Scientist: A methionine, with its flexible, oily side chain, stands out on a strand of our target, the copper chaperone PCu(A)C. The binder is a nanobody, numbered sequentially rather than by an antibody scheme.

The target: MRKRLLFLLLFFLLPAPLAHGEGISVKDPWVRQNPPGTSVTAAYMVIENPGADDELLGISCACAREASIHVIEMKEDSDSMVMREVPSIAVPSGASLALSPGGTHVMLMGLSGDMDKSVVLELEFRSGARISVTAPVLSPKAARKHDHH

The starting nanobody: QVQLVESVGGLVQPGDSLRLSCAASGPNFDDYVMAWFRQVPGKEREFVSHIRTDGRTKYADSVEGRFTISRDSAKRTVYLQMNTLAPEDTAAYYCAAVDSSGPADENFLFWESWGQGTLVTVSS

Computed backbone of the complex, before any changes:
């Protein structure tokens, strides 16, 4: 009687990358090219939080002396919008928070000259997470085309 | 892409009037909302007025009743008539444009095209 030897192939699963499923991520970051003669611009991005509740406390850039988080509000008694500074913005568990033109955004202030073609933004969260992203500096028209292709 | 050129500004006395013009070059002038902004050195650029493609206008509170925006499609030009000028109206004045599908907003960051600016000085 022939004994059949059964070979068990043990497949070692490679660890999956954790960046997309477990921590805050920043997608599609960009900075608006500032109009000539101005020292202020805005940064835009999408913040995704698959984890626990968190809060964006701020963004920094070597390109600017300071930065602050702003929301857009309808001005009372008119059709115009105004910007209001907030100390932070909530990024709840499972949120996808868009920072976009016409909405919540980050103002970059005290720009000291022409910006490079890209800048590094550093995000700080209440959890202690710190995220660095490279953001292209784009005109509004170029930003509309700078998406998925 | 629209290109914008403001007229030469000027030095005027309090109570005087001045008319600025902004010539637009490039196609489709009638597709743009047109605006005037102004900037004092050391301060951020502020809204003065806009005029939509349908002729509706909006003014900053500080200029309403004194300034009038208008547009002339045949000349591809937008104007700012400034009456009863005061020293606080001293600034560099900028023409701006945004596509009519975009927001016509008091926030200067929403405007896509800009002129180089022209200085208006009101003596004190």
């Amino acid at each position: 009687m022939r004994k059949r030897l059964l070979f068990l192939l043990l497949f070692f699963l490679l660890p999956a990358p954790l960046a997309h499923g477990e921590g805050i991520s920043v997608k599609d970051p960009w900075v608006r090219q500032n109009p000539p003669g101005t020292s202020v611009t805005a940064a835009y991005m999408v913040i995704e939080n698959p984890g626990a509740d968190d809060e964006l406390l701020g963004i920094s850039c070597a390109c600017a002396r300071e930065a602050s988080i702003h929301v857009i509000e309808m001005k009372e008694d008119s059709d115009s919008m105004v910007m209001r500074e907030v100390p932070s913005i909530a990024v709840p568990s499972g949120a996808s928070l868009a920072l976009s033109p016409g909405g919540t955004h980050v103002m970059l202030m005290g720009l000291s000259g022409d910006m490079d073609k890209s800048v590094v933004l550093e995000l700080e969260f209440r959890s202690g997470a710190r995220i660095s992203v490279t953001a292209p500096v784009l005109s509004p028209k170029a930003a509309r085309k700078h998406d998925h292709h | 892409q629209v290109q914008l050129v403001e007229s030469v500004g000027g030095l005027v006395q309090p109570g005087d009037s001045l008319r600025l013009s902004c010539a637009a070059s490039g196609p489709n002038f009638d597709d743009y909302v047109m605006a005037w902004f102004r900037q004092v050195p050391g301060k951020e650029r502020e809204f003065v007025s806009h005029i939509r493609t349908d002729g509706r206008t909006k003014y900053a509170d500080s200029v309403e009743g004194r300034f009038t925006i208008s547009r002339d499609s045949a000349k591809r030009t937008v104007y700012l008539q400034m009456n009863t000028l005061a020293p606080e109206d001293t600034a560099a004045y900028y023409c701006a444009a945004v596509d009519s599908s975009g927001p016509a907003d008091e926030n200067f960051l929403f405007w896509e095209s800009w002129g180089q600016g022209t200085l208006v000085t009101v003596s004190s």

Colleague: Every structure and binding effect here is computed, not measured. The starting design has no reliable pose, so its residues have no known partners.

Scientist: Take L109→F, in the binder's CDR3 loop. How does it stack up against the start on predicted binding?

Colleague: Roughly level, so the start remains the current lead. F109 rests against target T41, A42 and M107, and its backbone hydrogen-bonds to target R32, but these contacts bring no clear advantage.

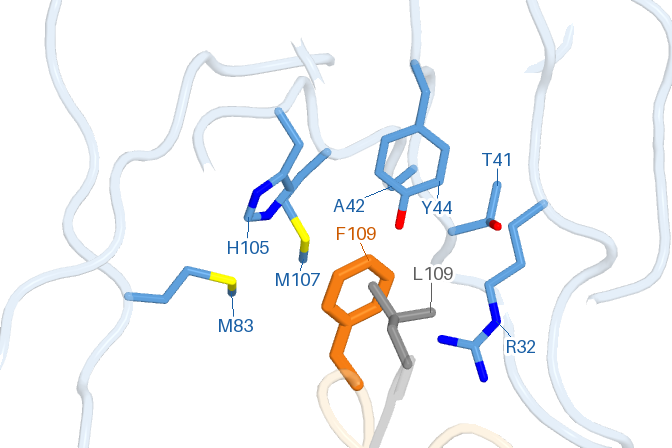
L109→F near target R32, T41, A42 and M107, with the old side chain gray, the new orange and the target blue. Only one of the repeated predictions is pictured each time, with dashes for its possible hydrogen bonds; only those that persist from model to model count as bonds in the text.

Scientist: Briefly: N107→I with E112→V, both in CDR3, and predicted binding?

Colleague: The pair impairs it. Trading polar groups for branched hydrocarbon leaves the pose uncertain, so contacts cannot explain the loss.

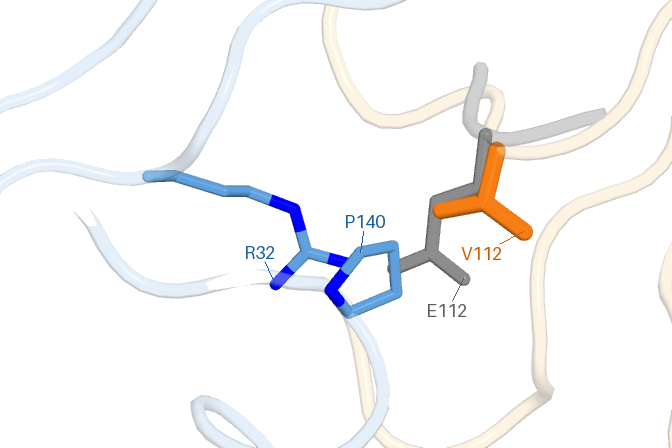
E112→V near target R32 and P140, with the old binder laid onto the new pose.

Scientist: Is predicted binding enhanced by N107→L with F110→W, also in CDR3?

Colleague: No, essentially unaltered. The loop gains oily bulk but still finds no dependable placement.

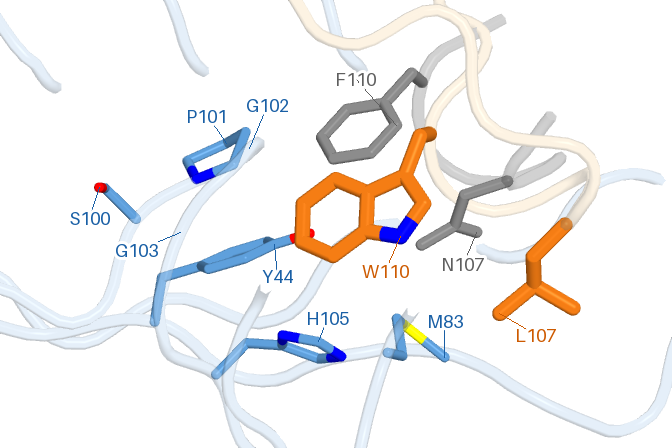
F110→W and N107→L near target Y44, M83, P101 and H105.

Scientist: How does E106→T, in the same loop, compare with the current lead?

Colleague: Roughly level in predicted binding. Removing this negative charge leaves the pose unresolved.

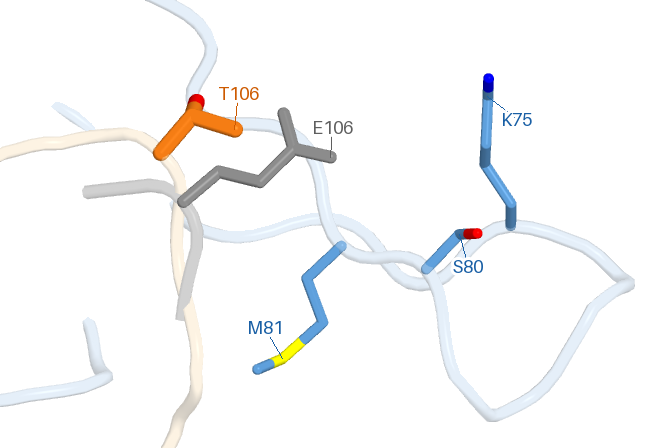
E106→T near target K75, S80 and M81.

Scientist: What about K58→N, in CDR2, and predicted binding?

Colleague: No real effect. The neutral amide hydrogen-bonds to target S78 and S80, a natural match for serines, but the swap is not kept.

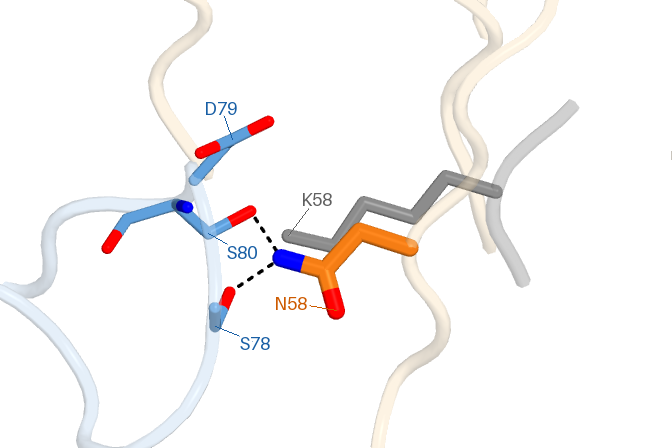
K58→N near target S78, D79 and S80.

Scientist: Does F108→Y, in CDR3, enhance predicted binding?

Colleague: No, it is about the same. The ring gains a hydroxyl, with no trustworthy pose to show a partner for it.

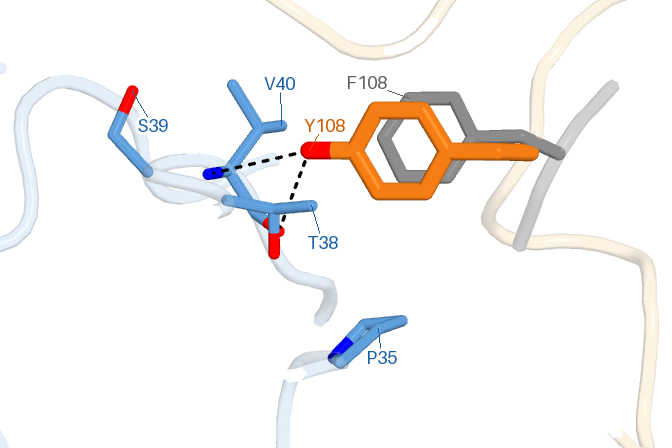
F108→Y near target P35, T38, S39 and V40.

Scientist: Where does F110→L with E112→P, both in CDR3, stand against the current lead?

Colleague: Behind it in predicted binding. Losing a ring or constraining the backbone with proline might be responsible, but the swaps come together and the pose is uncertain.

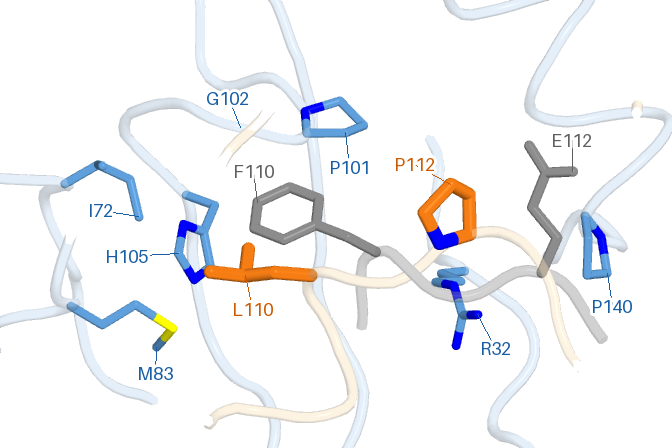
F110→L and E112→P near target R32, I72, M83 and P140.

Scientist: And R56→K, in CDR2: any effect on predicted binding?

Colleague: Essentially none. The positive charge is conserved and the placement stays doubtful. The start is still the current lead.

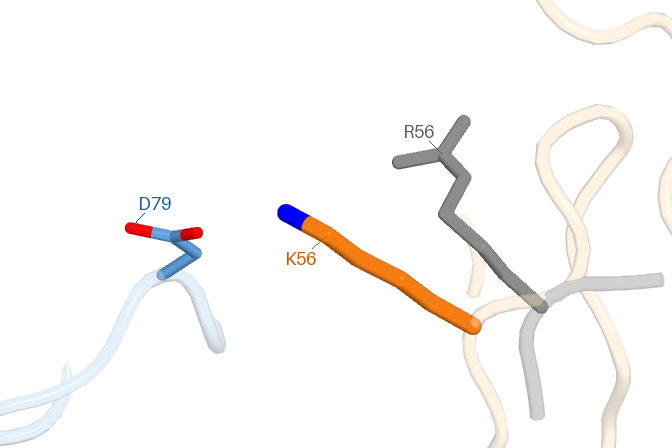
R56→K near target D79.

Scientist: Is predicted binding enhanced by A104→V with F108→L, both in CDR3?

Colleague: Yes, enhanced, and this variant becomes the current lead. V104 makes a backbone-to-backbone hydrogen bond with target D79, while L108 nestles against target P35, T38 and V40. Leucine plausibly suits that largely nonpolar patch, and valine may steady the loop, but neither swap can take the credit alone.

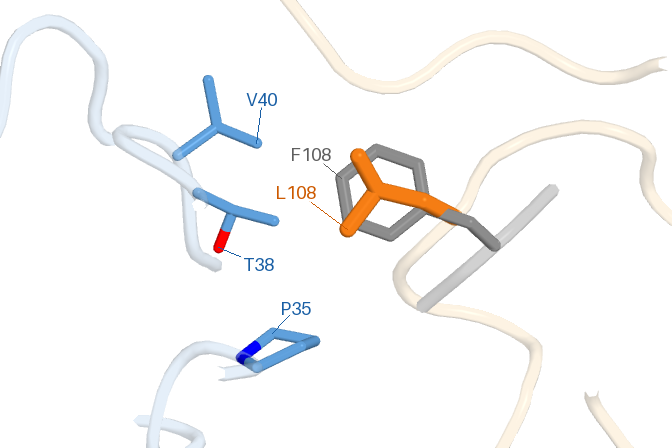
F108→L near target P35, T38 and V40.

Scientist: Binder E112 now lies against target P140 and forms a salt bridge with target R144. How does E112→D stack up?

Colleague: Roughly level in predicted binding, so E112 stays. The shorter acid still touches P140 but loses the bridge, which suggests that the charge pair is dispensable.

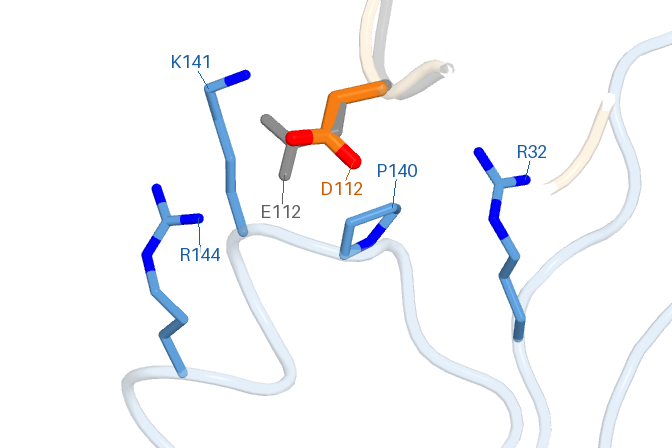
E112→D near target R32, P140, K141 and R144.

Scientist: Binder R56 forms a salt bridge with target D79, and binder N107 touches target M83. What do R56→Q and N107→H together do to predicted binding?

Colleague: Little, and neither is kept. Q56 has no lasting partner, while H107 still meets M83. Binder V104 loses its backbone bond to D79, and binder L109 gains contact with target V40. Either the bonds to D79 matter little or the other changes offset their loss.

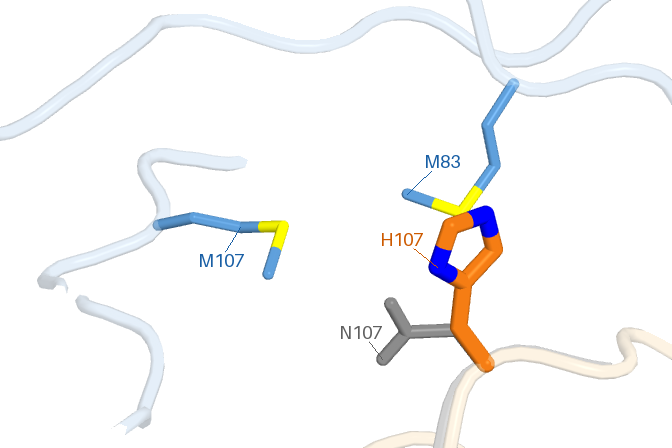
N107→H near target M83 and M107.

Scientist: In CDR3, P103 leans on target M74 and M81, and L108 on target P35, T38 and V40. Does P103→M with L108→H enhance predicted binding?

Colleague: No, it is greatly diminished, and the pose becomes unreliable. Proline may have held the loop in shape, or polar histidine may suit leucine's patch poorly. This variant cannot separate the two.

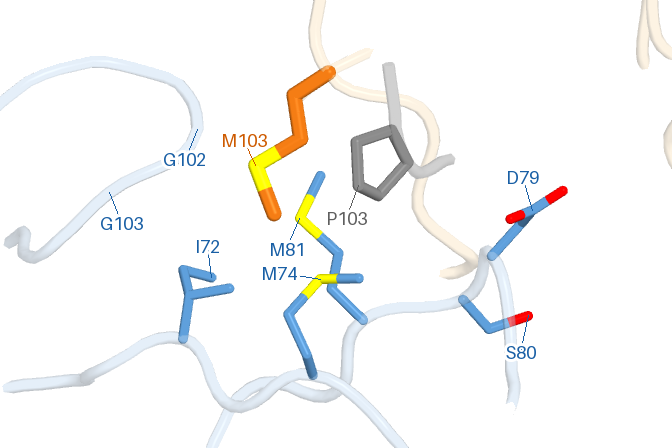
P103→M near target M74 and M81, with the variant laid onto the earlier design's pose.

Scientist: Back to binder E112, with its contacts to target P140 and R144. How does E112→Y compare with the current lead?

Colleague: Behind it in predicted binding. Tyrosine keeps the P140 contact and loses the salt bridge. Aspartate does the same without penalty, so the bridge alone cannot explain this. Perhaps losing the charge costs something when no new contact compensates.

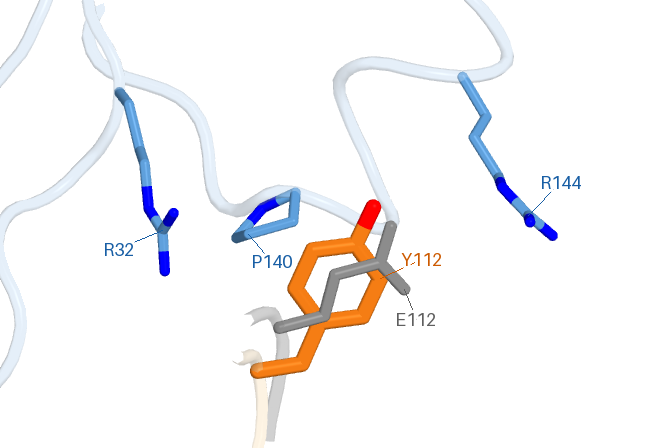
E112→Y near target R32, P140 and R144.

Scientist: The backbone of W111, in CDR3, hydrogen-bonds to target R32. Briefly: W111→Y and predicted binding?

Colleague: No appreciable effect, so W111 stays. Tyrosine makes the same bond, presumably because a main-chain interaction need not depend on which ring is attached.

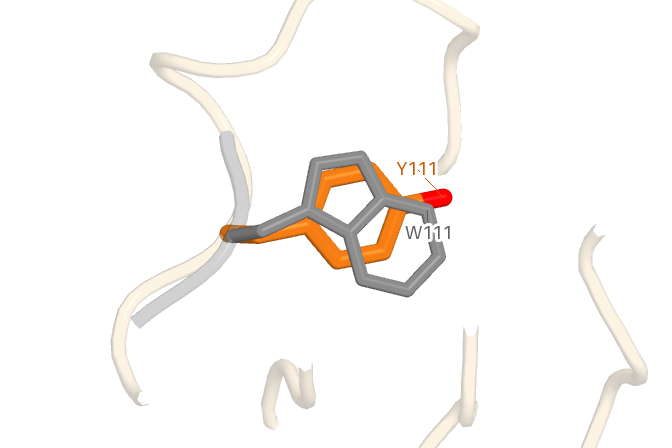
W111→Y, with no target residue close enough to be drawn.

Scientist: Binder L108 touches target P35, T38 and V40, and E112 still meets target P140 and R144. Is predicted binding enhanced by L108→F with E112→W?

Colleague: No, essentially unaltered, and the current lead stands. F108 covers the same patch as leucine. W112 gives up the salt bridge but spreads across target W30, R32, P101, P140 and A143, which may compensate. Binder L109 also shifts, gaining target V40 and losing its packing against R32 and A42. With phenylalanine tolerated here, leucine looks nonessential at 108.

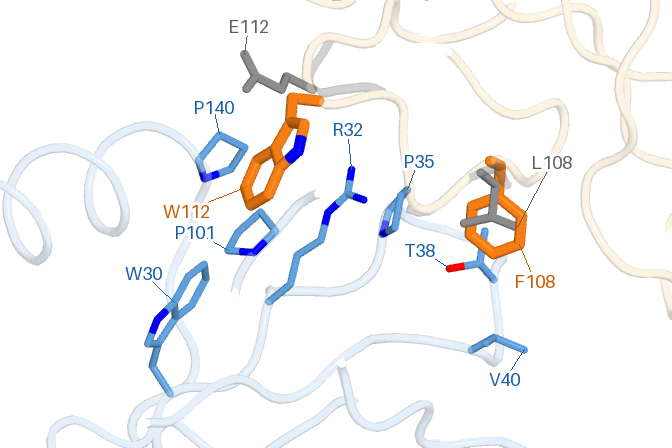
E112→W and L108→F near target W30, R32, P35, V40 and P140.

Scientist: D105, in CDR3, sits against target M81. How does D105→G stack up?

Colleague: Far ahead in predicted binding, making it the current lead. Glycine only grazes M81, but its neighbours rearrange. Binder F110 gains target I72 and V82, and L109 gains target V40. Meanwhile binder P103 leaves target M74, L109 leaves A42, and V104 loses its backbone bond to D79. Removing a charge beside methionine and freeing the backbone probably lets the loop settle onto the nonpolar surface.

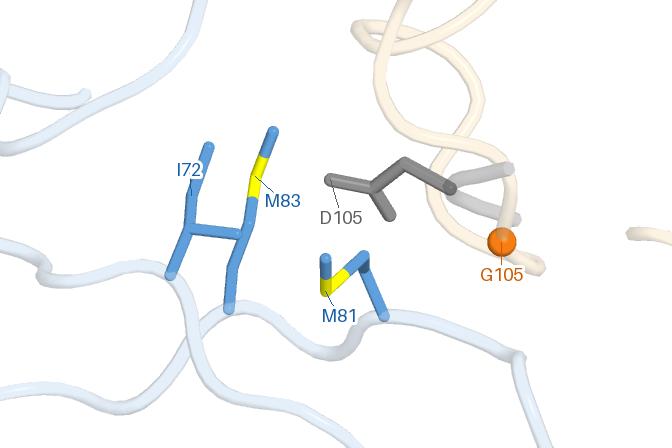
D105→G near target I72, M81 and M83.

Scientist: G102, also in CDR3, has no steady partner on the target. What does G102→M do to predicted binding?

Colleague: It improves it, and the swap is kept. M102 reaches target P101, and binder L109 gains contact with target M83. A flexible, nonpolar side chain likely covers proline surface that glycine cannot reach.

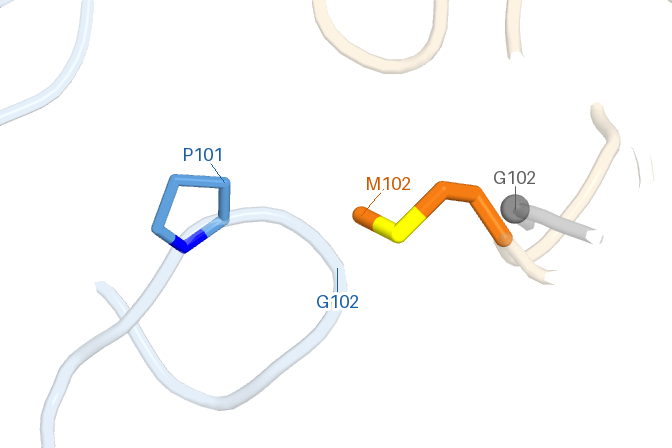
G102→M near target P101 and G102.

Scientist: Which design comes out best overall?

Colleague: The one carrying G102→M, A104→V, D105→G and F108→L. Its predicted binding is far better than the start's, and its interface is modelled with confidence.

Its sequence: QVQLVESVGGLVQPGDSLRLSCAASGPNFDDYVMAWFRQVPGKEREFVSHIRTDGRTKYADSVEGRFTISRDSAKRTVYLQMNTLAPEDTAAYYCAAVDSSMPVGENLLFWESWGQGTLVTVSS

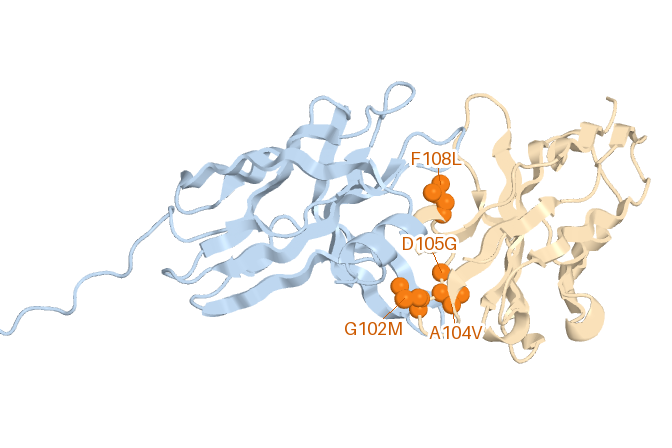
The final complex, with the target pale blue, the binder pale orange and side chains that differ from the start as orange spheres.

Scientist: So what does this target want from a binder?

Colleague: The predictions favor a largely nonpolar CDR3 spread over the target's methionine-rich strands and neighbouring loops. Binder F110 covers target I72, M81, V82 and M83, while L109 meets V40, T41, M83 and M107. At binder 108, leucine or phenylalanine fits beside target P35 and V40. Methionine at binder 102 reaches target P101, proline at 103 rests on M81, and glycine at 105 appears to let the loop settle.

Backbone hydrogen bonds complete that core, joining binder L109 and W111 to target R32, and binder V104 to target M81. Around it, binder R52 and R56 pair with target D79, K58 bonds to target S78 and S80 despite the like charge of K75 nearby, and E112 pairs with target R144. The swaps at 56, 58 and 112 suggest some latitude there. The framework adds hydrogen bonds from Q39, E44 and R45 to the target loop spanning P36 to S39, though no variant tests them.

The predictions argue against aspartate at binder 105, tyrosine at 112, and above all P103→M combined with L108→H. Valine and proline at 112 are also suspect, though each appears only alongside another swap.